# A nanobody against an IS110-like transposase domain

The starting design was a nanobody set against the transposase IS110-like N-terminal domain-containing protein from Gammaproteobacteria. All structures and binding outcomes here were predicted, and none was measured.

Target sequence: MNKHSMIFIGLDTHKEFHEVAYCEEQRGASPVHYGRVSSSKVSVKKLLRQFESKYPSATLHVVYEAGPCGYWIYRLITSLGHCCYVVAPSLIPKKPGERIKTDRRDALKLVKLLKSEDLTPIYVPEPEERRKTPREERHPL

Starting nanobody: EVQLVESGGGVVQPGGSLRLSCVASRIGYRLYMVAWYRQTPGNQRDWLATIARGGIANYADSVKGRFTVSRDNAKNTVYLQMNSLRPEDTALYYCRDLFYNYWGQGTLVTVSS

In silico complex, binder last:
Amino acid sequence: MNKHSMIFIGLDTHKEFHEVAYCEEQRGASPVHYGRVSSSKVSVKKLLRQFESKYPSATLHVVYEAGPCGYWIYRLITSLGHCCYVVAPSLIPKKPGERIKTDRRDALKLVKLLKSEDLTPIYVPEPEERRKTPREERHPL
Amino acid sequence: EVQLVESGGGVVQPGGSLRLSCVASRIGYRLYMVAWYRQTPGNQRDWLATIARGGIANYADSVKGRFTVSRDNAKNTVYLQMNSLRPEDTALYYCRDLFYNYWGQGTLVTVSS
Repeated sequence: MNKHSMIFIGLDTHKEFHEVAYCEEQRGASPVHYGRVSSSKVSVKKLLRQFESKYPSATLHVVYEAGPCGYWIYRLITSLGHCCYVVAPSLIPKKPGERIKTDRRDALKLVKLLKSEDLTPIYVPEPEERRKTPREERHPL
Repeated sequence: EVQLVESGGGVVQPGGSLRLSCVASRIGYRLYMVAWYRQTPGNQRDWLATIARGGIANYADSVKGRFTVSRDNAKNTVYLQMNSLRPEDTALYYCRDLFYNYWGQGTLVTVSS
């Protein structure tokens, strides 16, 4: 039986980079700042492989706030068999008096909220490119 | 393994209302990010609404104002209240816990005169 079945990962996304935080699933584990990765598909895949190697039986649960990068991170992560959640800024719970903080604190906040079950993701629509494909009737082979 | 179970489907006239429920088969399993979907024959499932444990909800534009998702955490139950029903709402309705990726088998809603 594996010690970790889930790992929570938060991304504070920007055009050129992402701040990364994570937390292990056991109760009492604290979110940890992981680092910064560049905003490319290659770098995000490399990040996921690092977590897969460290936690080989865990499902990765990745969360980020909706923003200028759109949904490509969601689509990449889900295509690799992991879970991903996009949250709208207006749906993120806020403590009274809390102000918007730096990127590092935002990633830690997302991980904490994901683990405490306080986040509501938005629906990510199907890409228009897939709708151009003429295969309207599905064959399950 | 956990199975989600929907209930409350049935036949209703246009303009009517129904309330669907979503529960888990396993005692002790706590629903987290529950989403409702519906599906008509030959089509993909359509997302309708999502609610997390804290009660914040999000809706598809097609049902906003007519459908309300809610939850009773003491009963570990999520509800979908459907008002002002139309024949186009006829579908098989599913709940899904997005976090654990467990699905229900669906409950049929038929809106017809």

Numbering runs sequentially along each chain, without an antibody scheme. The nanobody's CDR1 met target Leu114 and Glu117, while CDR2 lay across target Leu91, Pro93, Glu117, Thr120 and Pro121. CDR3 reached a largely hydrophobic patch around target Met6 and Phe8, and framework Trp47 rested on target Tyr123.

## Across the three loops

The first design changed binder Tyr32 to Arg and Phe99 to Pro. Tyr32 had hydrogen-bonded to the backbone of target Leu114 and leaned on Glu117, while Phe99 had touched target Met6, Phe8, His61, Tyr85 and Leu114. The predicted change in binding was a large decrease, with no reliable pose. Proline may have distorted CDR3, but the two effects could not be separated.

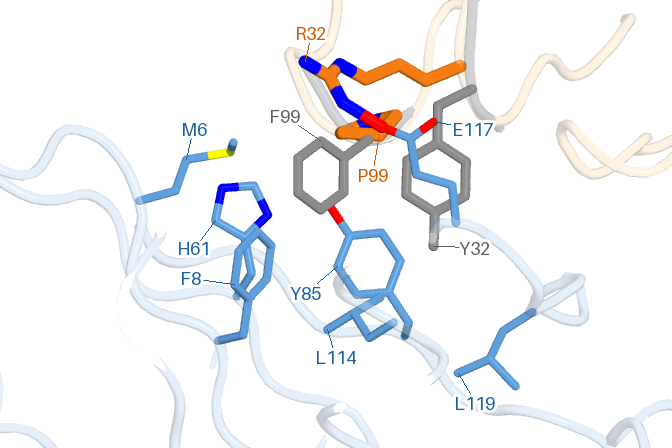
Phe99 to Pro and Tyr32 to Arg near target Phe8, Leu114 and Glu117, with old side chains gray, new ones orange and target residues blue. The close-ups each come from a single predicted structure, whose polar contacts are dashed; the description keeps to bonds found in a majority of the models.

Next, binder Tyr32 went to Lys and Asn58, which lay against target Leu91, went to Asp. Predicted affinity turned out higher, making this the current lead. Lys32 traded the backbone hydrogen bond for a salt bridge to target Glu117, and Asp58 stayed on Leu91. Binder Phe99 drew away from target His61 and Tyr85. The new charge pair plausibly helped, though either replacement could have been responsible.

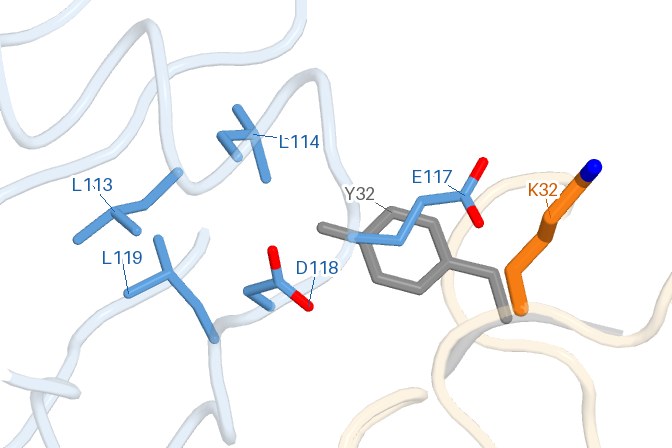
Tyr32 to Lys beside target Leu114 and Glu117.

Binder Ile56, which covered target Leu91 and Pro93 and made a backbone hydrogen bond to Thr120, was changed to Gly. The modelled nanobody appeared to bind much less tightly. The hydrogen bond survived, but both hydrophobic contacts vanished, along with binder Arg30's salt bridge to target Glu117. The side chain probably anchored CDR2.

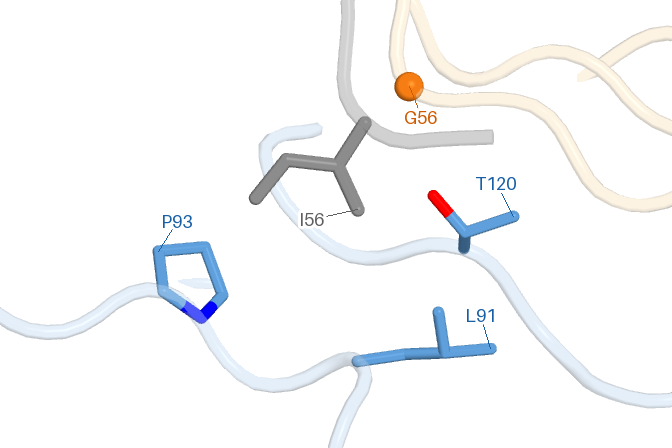
Ile56 to Gly near target Leu91, Pro93 and Thr120.

## CDR3 and the flanks of CDR2

Binder Phe99, now touching target Phe8, Leu114 and Glu117, was replaced with Trp. The computed call was that binding stayed about flat, so Phe was kept. The larger ring also reached target Met6, His61 and Lys115, while binder Met33 lost touch with Glu117. Extra coverage evidently bought little here.

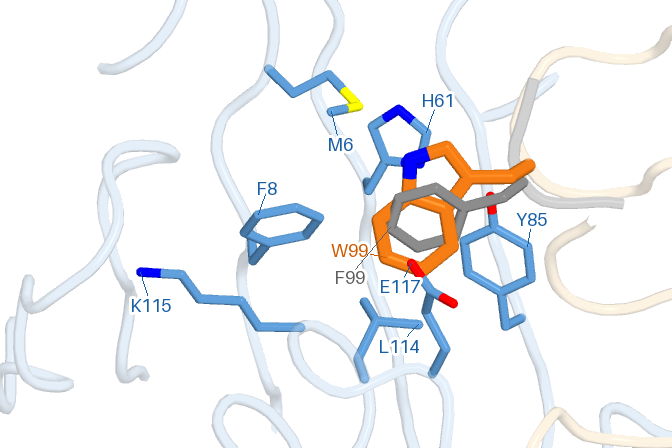
Phe99 to Trp among target Met6, Phe8, His61, Leu114, Lys115 and Glu117.

Another design paired binder Ala57 to Phe with Tyr100 to Gly. Ala57 had only grazed target Leu91 and Thr120, and Tyr100 had rested on target Met6. Predicted binding strength seemed far lower than for the current lead, and no dependable pose emerged. Crowding by the new ring or slack from glycine could have been the cause.

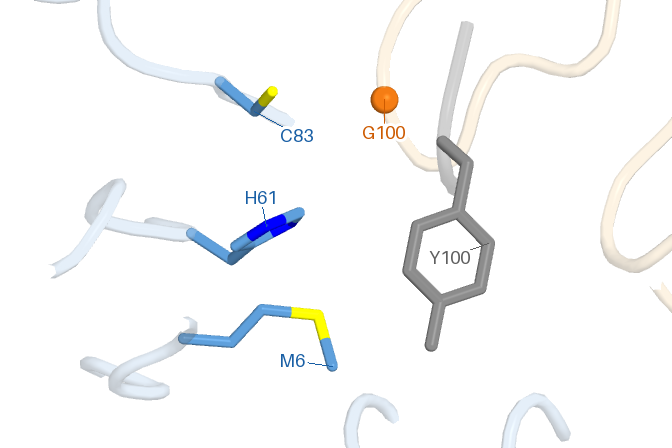
Tyr100 to Gly near target Met6, His61 and Cys83.

Binder Leu98, which sat against target Pro121 and hydrogen-bonded through its backbone to Tyr85, became Asn. The predicted effect was a decrease in binding. The pose shifted, and Asn98 was left merely brushing Tyr85. A polar amide was probably a poor partner for proline's nonpolar ring.

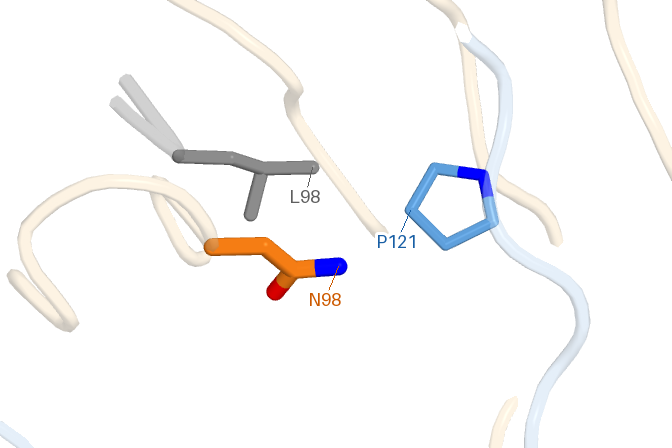
Leu98 to Asn beside target Pro121.

In CDR2, binder Thr50, lying against target Thr120, was changed to Ser. Computed affinity came out lower. Serine hardly reached Thr120 or Pro121, and binder Arg30 lost its salt bridge to target Glu117. Threonine's methyl group likely filled a small gap.

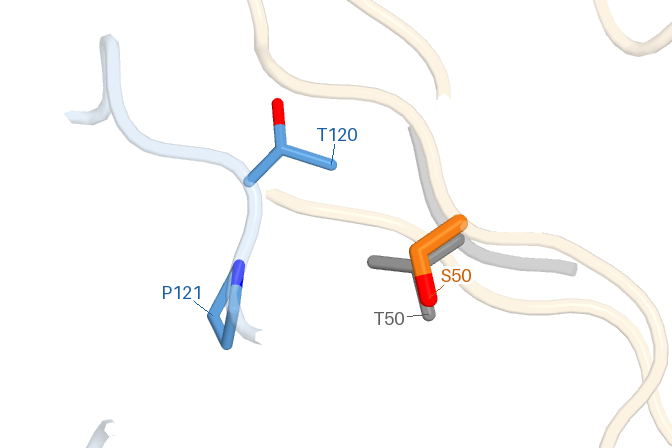
Thr50 to Ser beside target Thr120 and Pro121.

Binder Tyr100, on target Met6, was then replaced with Asp. In the prediction the nanobody bound more tightly, and this became the current lead. Asp100 scarcely touched Met6, and binder Lys32 lost its salt bridge to target Glu117. These contacts did not explain the gain, but they suggested that neither the ring nor that bridge was essential.

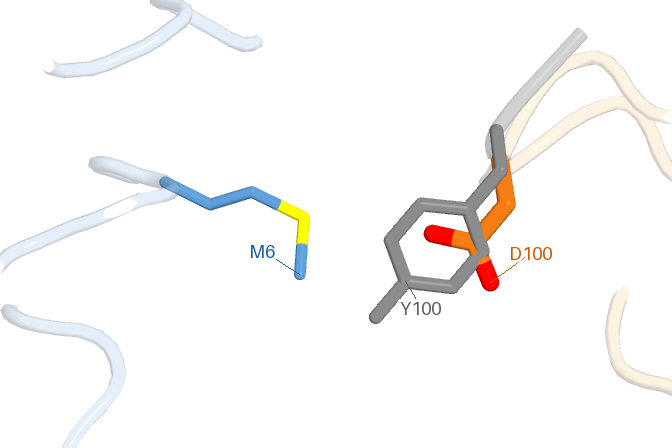
Tyr100 to Asp near target Met6.

## CDR2 along the target's loops

Binder Asp58, against target Leu91, was returned to Asn. The predicted call was that binding went sharply down. Asn58 still touched Leu91, so the contacts offered no explanation. This single replacement did suggest that the carboxylate mattered, and that it may have contributed to the earlier gain alongside Lys32.

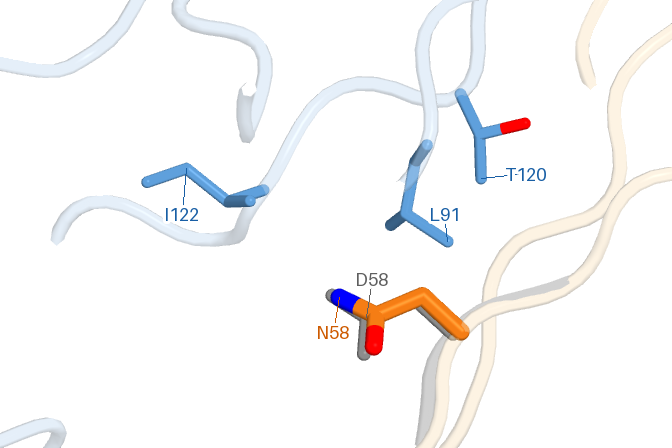
Asp58 to Asn near target Leu91, Thr120 and Ile122.

Binder Arg53 was changed to Phe. The arginine had formed salt bridges to target Glu117 and Asp118, hydrogen-bonded to the Ser116 backbone, and paired backbone to backbone with Glu117. Modelled binding strength fell far below that of the current lead. The pose moved, and Phe53 kept only the backbone bond and packing with Glu117. An uncharged ring presumably suited this acidic loop poorly.

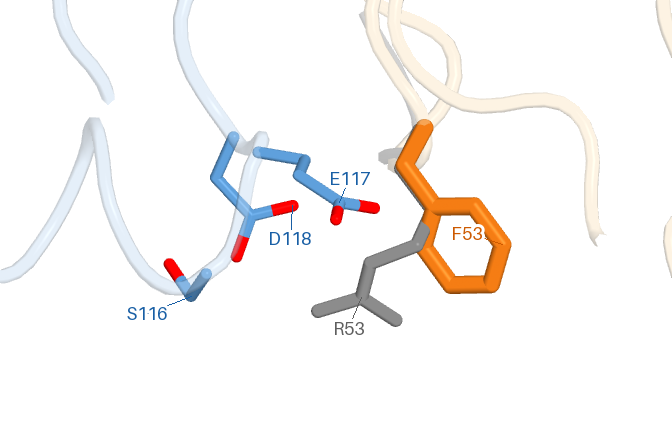
Arg53 to Phe beside target Ser116, Glu117 and Asp118.

The next design combined binder Arg53 to Lys, at that same loop, with Thr50 to Ala, over target Thr120. The computed change in binding was a decrease. Lys53 preserved arginine's contacts except the Asp118 salt bridge, while Ala50 made only glancing contact with Thr120 and Pro121. Either loss could have accounted for the result.

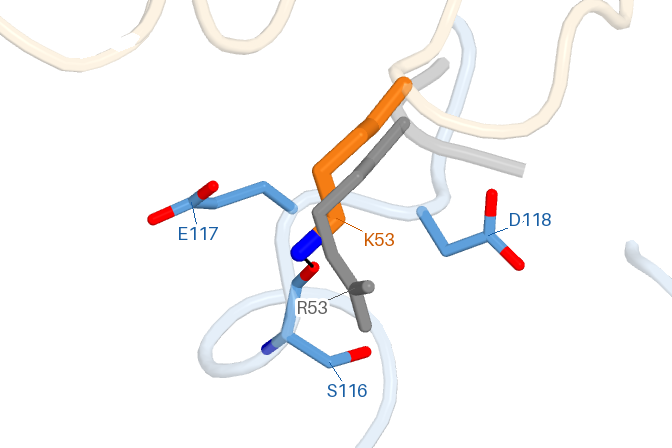
Arg53 to Lys beside target Ser116, Glu117 and Asp118.

Binder Arg53, with its two salt bridges, was also replaced with Ser alone. Predicted affinity turned out lower. Ser53 hydrogen-bonded to target Glu117 and kept the backbone pairing, but lost both bridges and the Ser116 bond. That small polar contact may explain why serine cost less than phenylalanine.

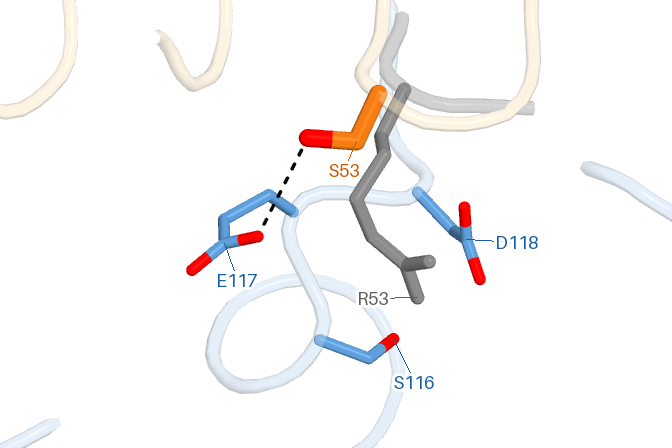
Arg53 to Ser beside target Ser116, Glu117 and Asp118.

Binder Ile51 to Leu was then tried with Ala52 to Ile. Ile51 had only skimmed target Thr120, whereas Ala52 had nestled against Asp118, Leu119 and Thr120. The nanobody appeared to bind far less tightly in the model, which settled on no convincing pose. There may have been no room for isoleucine at 52, although Leu51 could also have contributed.

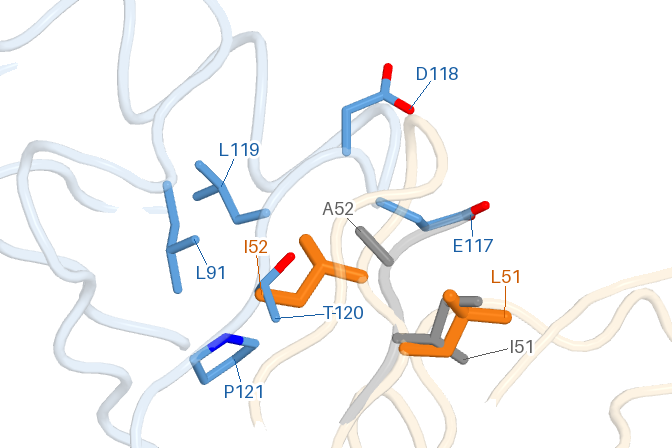
Ala52 to Ile and Ile51 to Leu, laid onto the earlier design's pose near target Asp118, Leu119 and Thr120.

## The hydrophobic patch and the acidic loop

Binder Phe99, at this stage touching target Met6, Phe8, Leu114 and Glu117, became Met. The computed call was that binding went up, giving a new current lead. Met99 kept the same partners, but the pose shifted, and binder Arg96 came to rest on target Leu141 and hydrogen-bond to its backbone. A flexible side chain may have allowed a seating that the rigid rings did not.

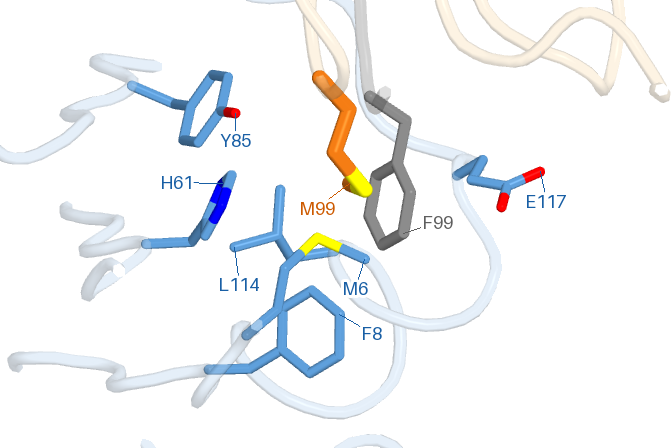
Phe99 to Met among target Met6, Phe8, Leu114 and Glu117.

Binder Thr50 to Lys was combined with Arg53 to His. Thr50 had lain on target Thr120, and Arg53 had held Glu117 through packing, a salt bridge and a backbone bond. Predicted binding strength was far below the current lead's, with no trustworthy pose. Lysine may have been too long for its site and histidine too weakly charged, but neither was tested alone.

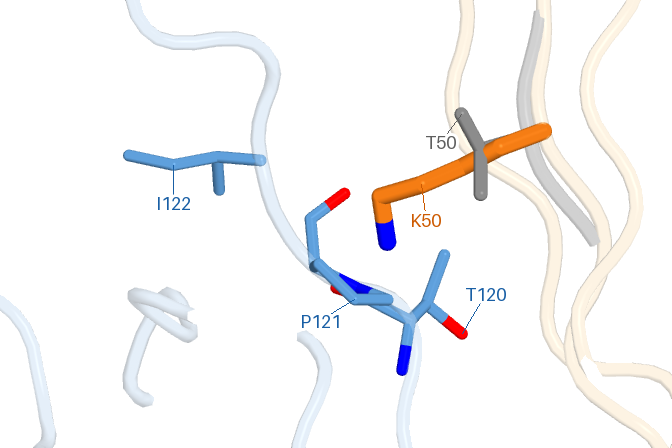
Thr50 to Lys, laid onto the earlier design's pose near target Thr120, Pro121 and Ile122.

## The complex as a whole

The best design carried Tyr32 to Lys, Asn58 to Asp, Phe99 to Met and Tyr100 to Asp. It was predicted to bind far better than the start, with a confidently modelled interface.

Final nanobody: EVQLVESGGGVVQPGGSLRLSCVASRIGYRLKMVAWYRQTPGNQRDWLATIARGGIADYADSVKGRFTVSRDNAKNTVYLQMNSLRPEDTALYYCRDLMDNYWGQGTLVTVSS

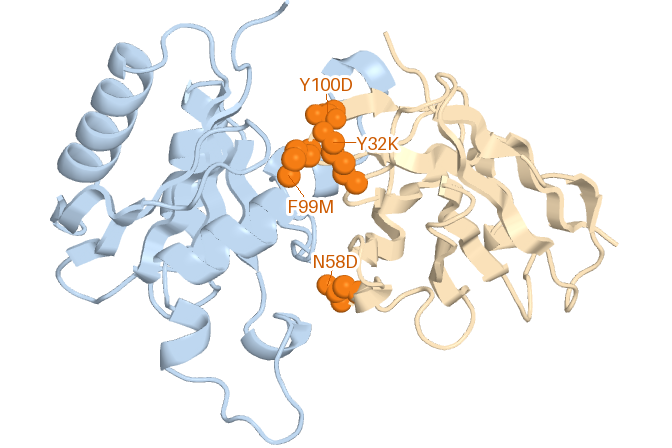
The final complex, with the target pale blue, the binder pale orange and side chains that differ from the start as orange spheres.

The predictions favored a binder that gripped the target's Glu117 to Pro121 stretch, with Arg53 facing the acidic residues, Thr50 on Thr120 and probably a small residue such as Ala at 52. They favored hydrophobic side chains on either side: binder Ile56 over target Leu91 and Pro93, Leu98 on Pro121, and flexible Met99 against Met6, Phe8 and Leu114. Asp was preferred at binder positions 58 and 100 for reasons the contacts left unclear, while Lys32 was never tested alone.

The changes to avoid were removing the charge at binder 53 or 58, shrinking 50 or 56, and making 98 polar. Proline at 99 and added bulk at 50, 52 or 57 were also suspect, though each was seen only alongside another replacement.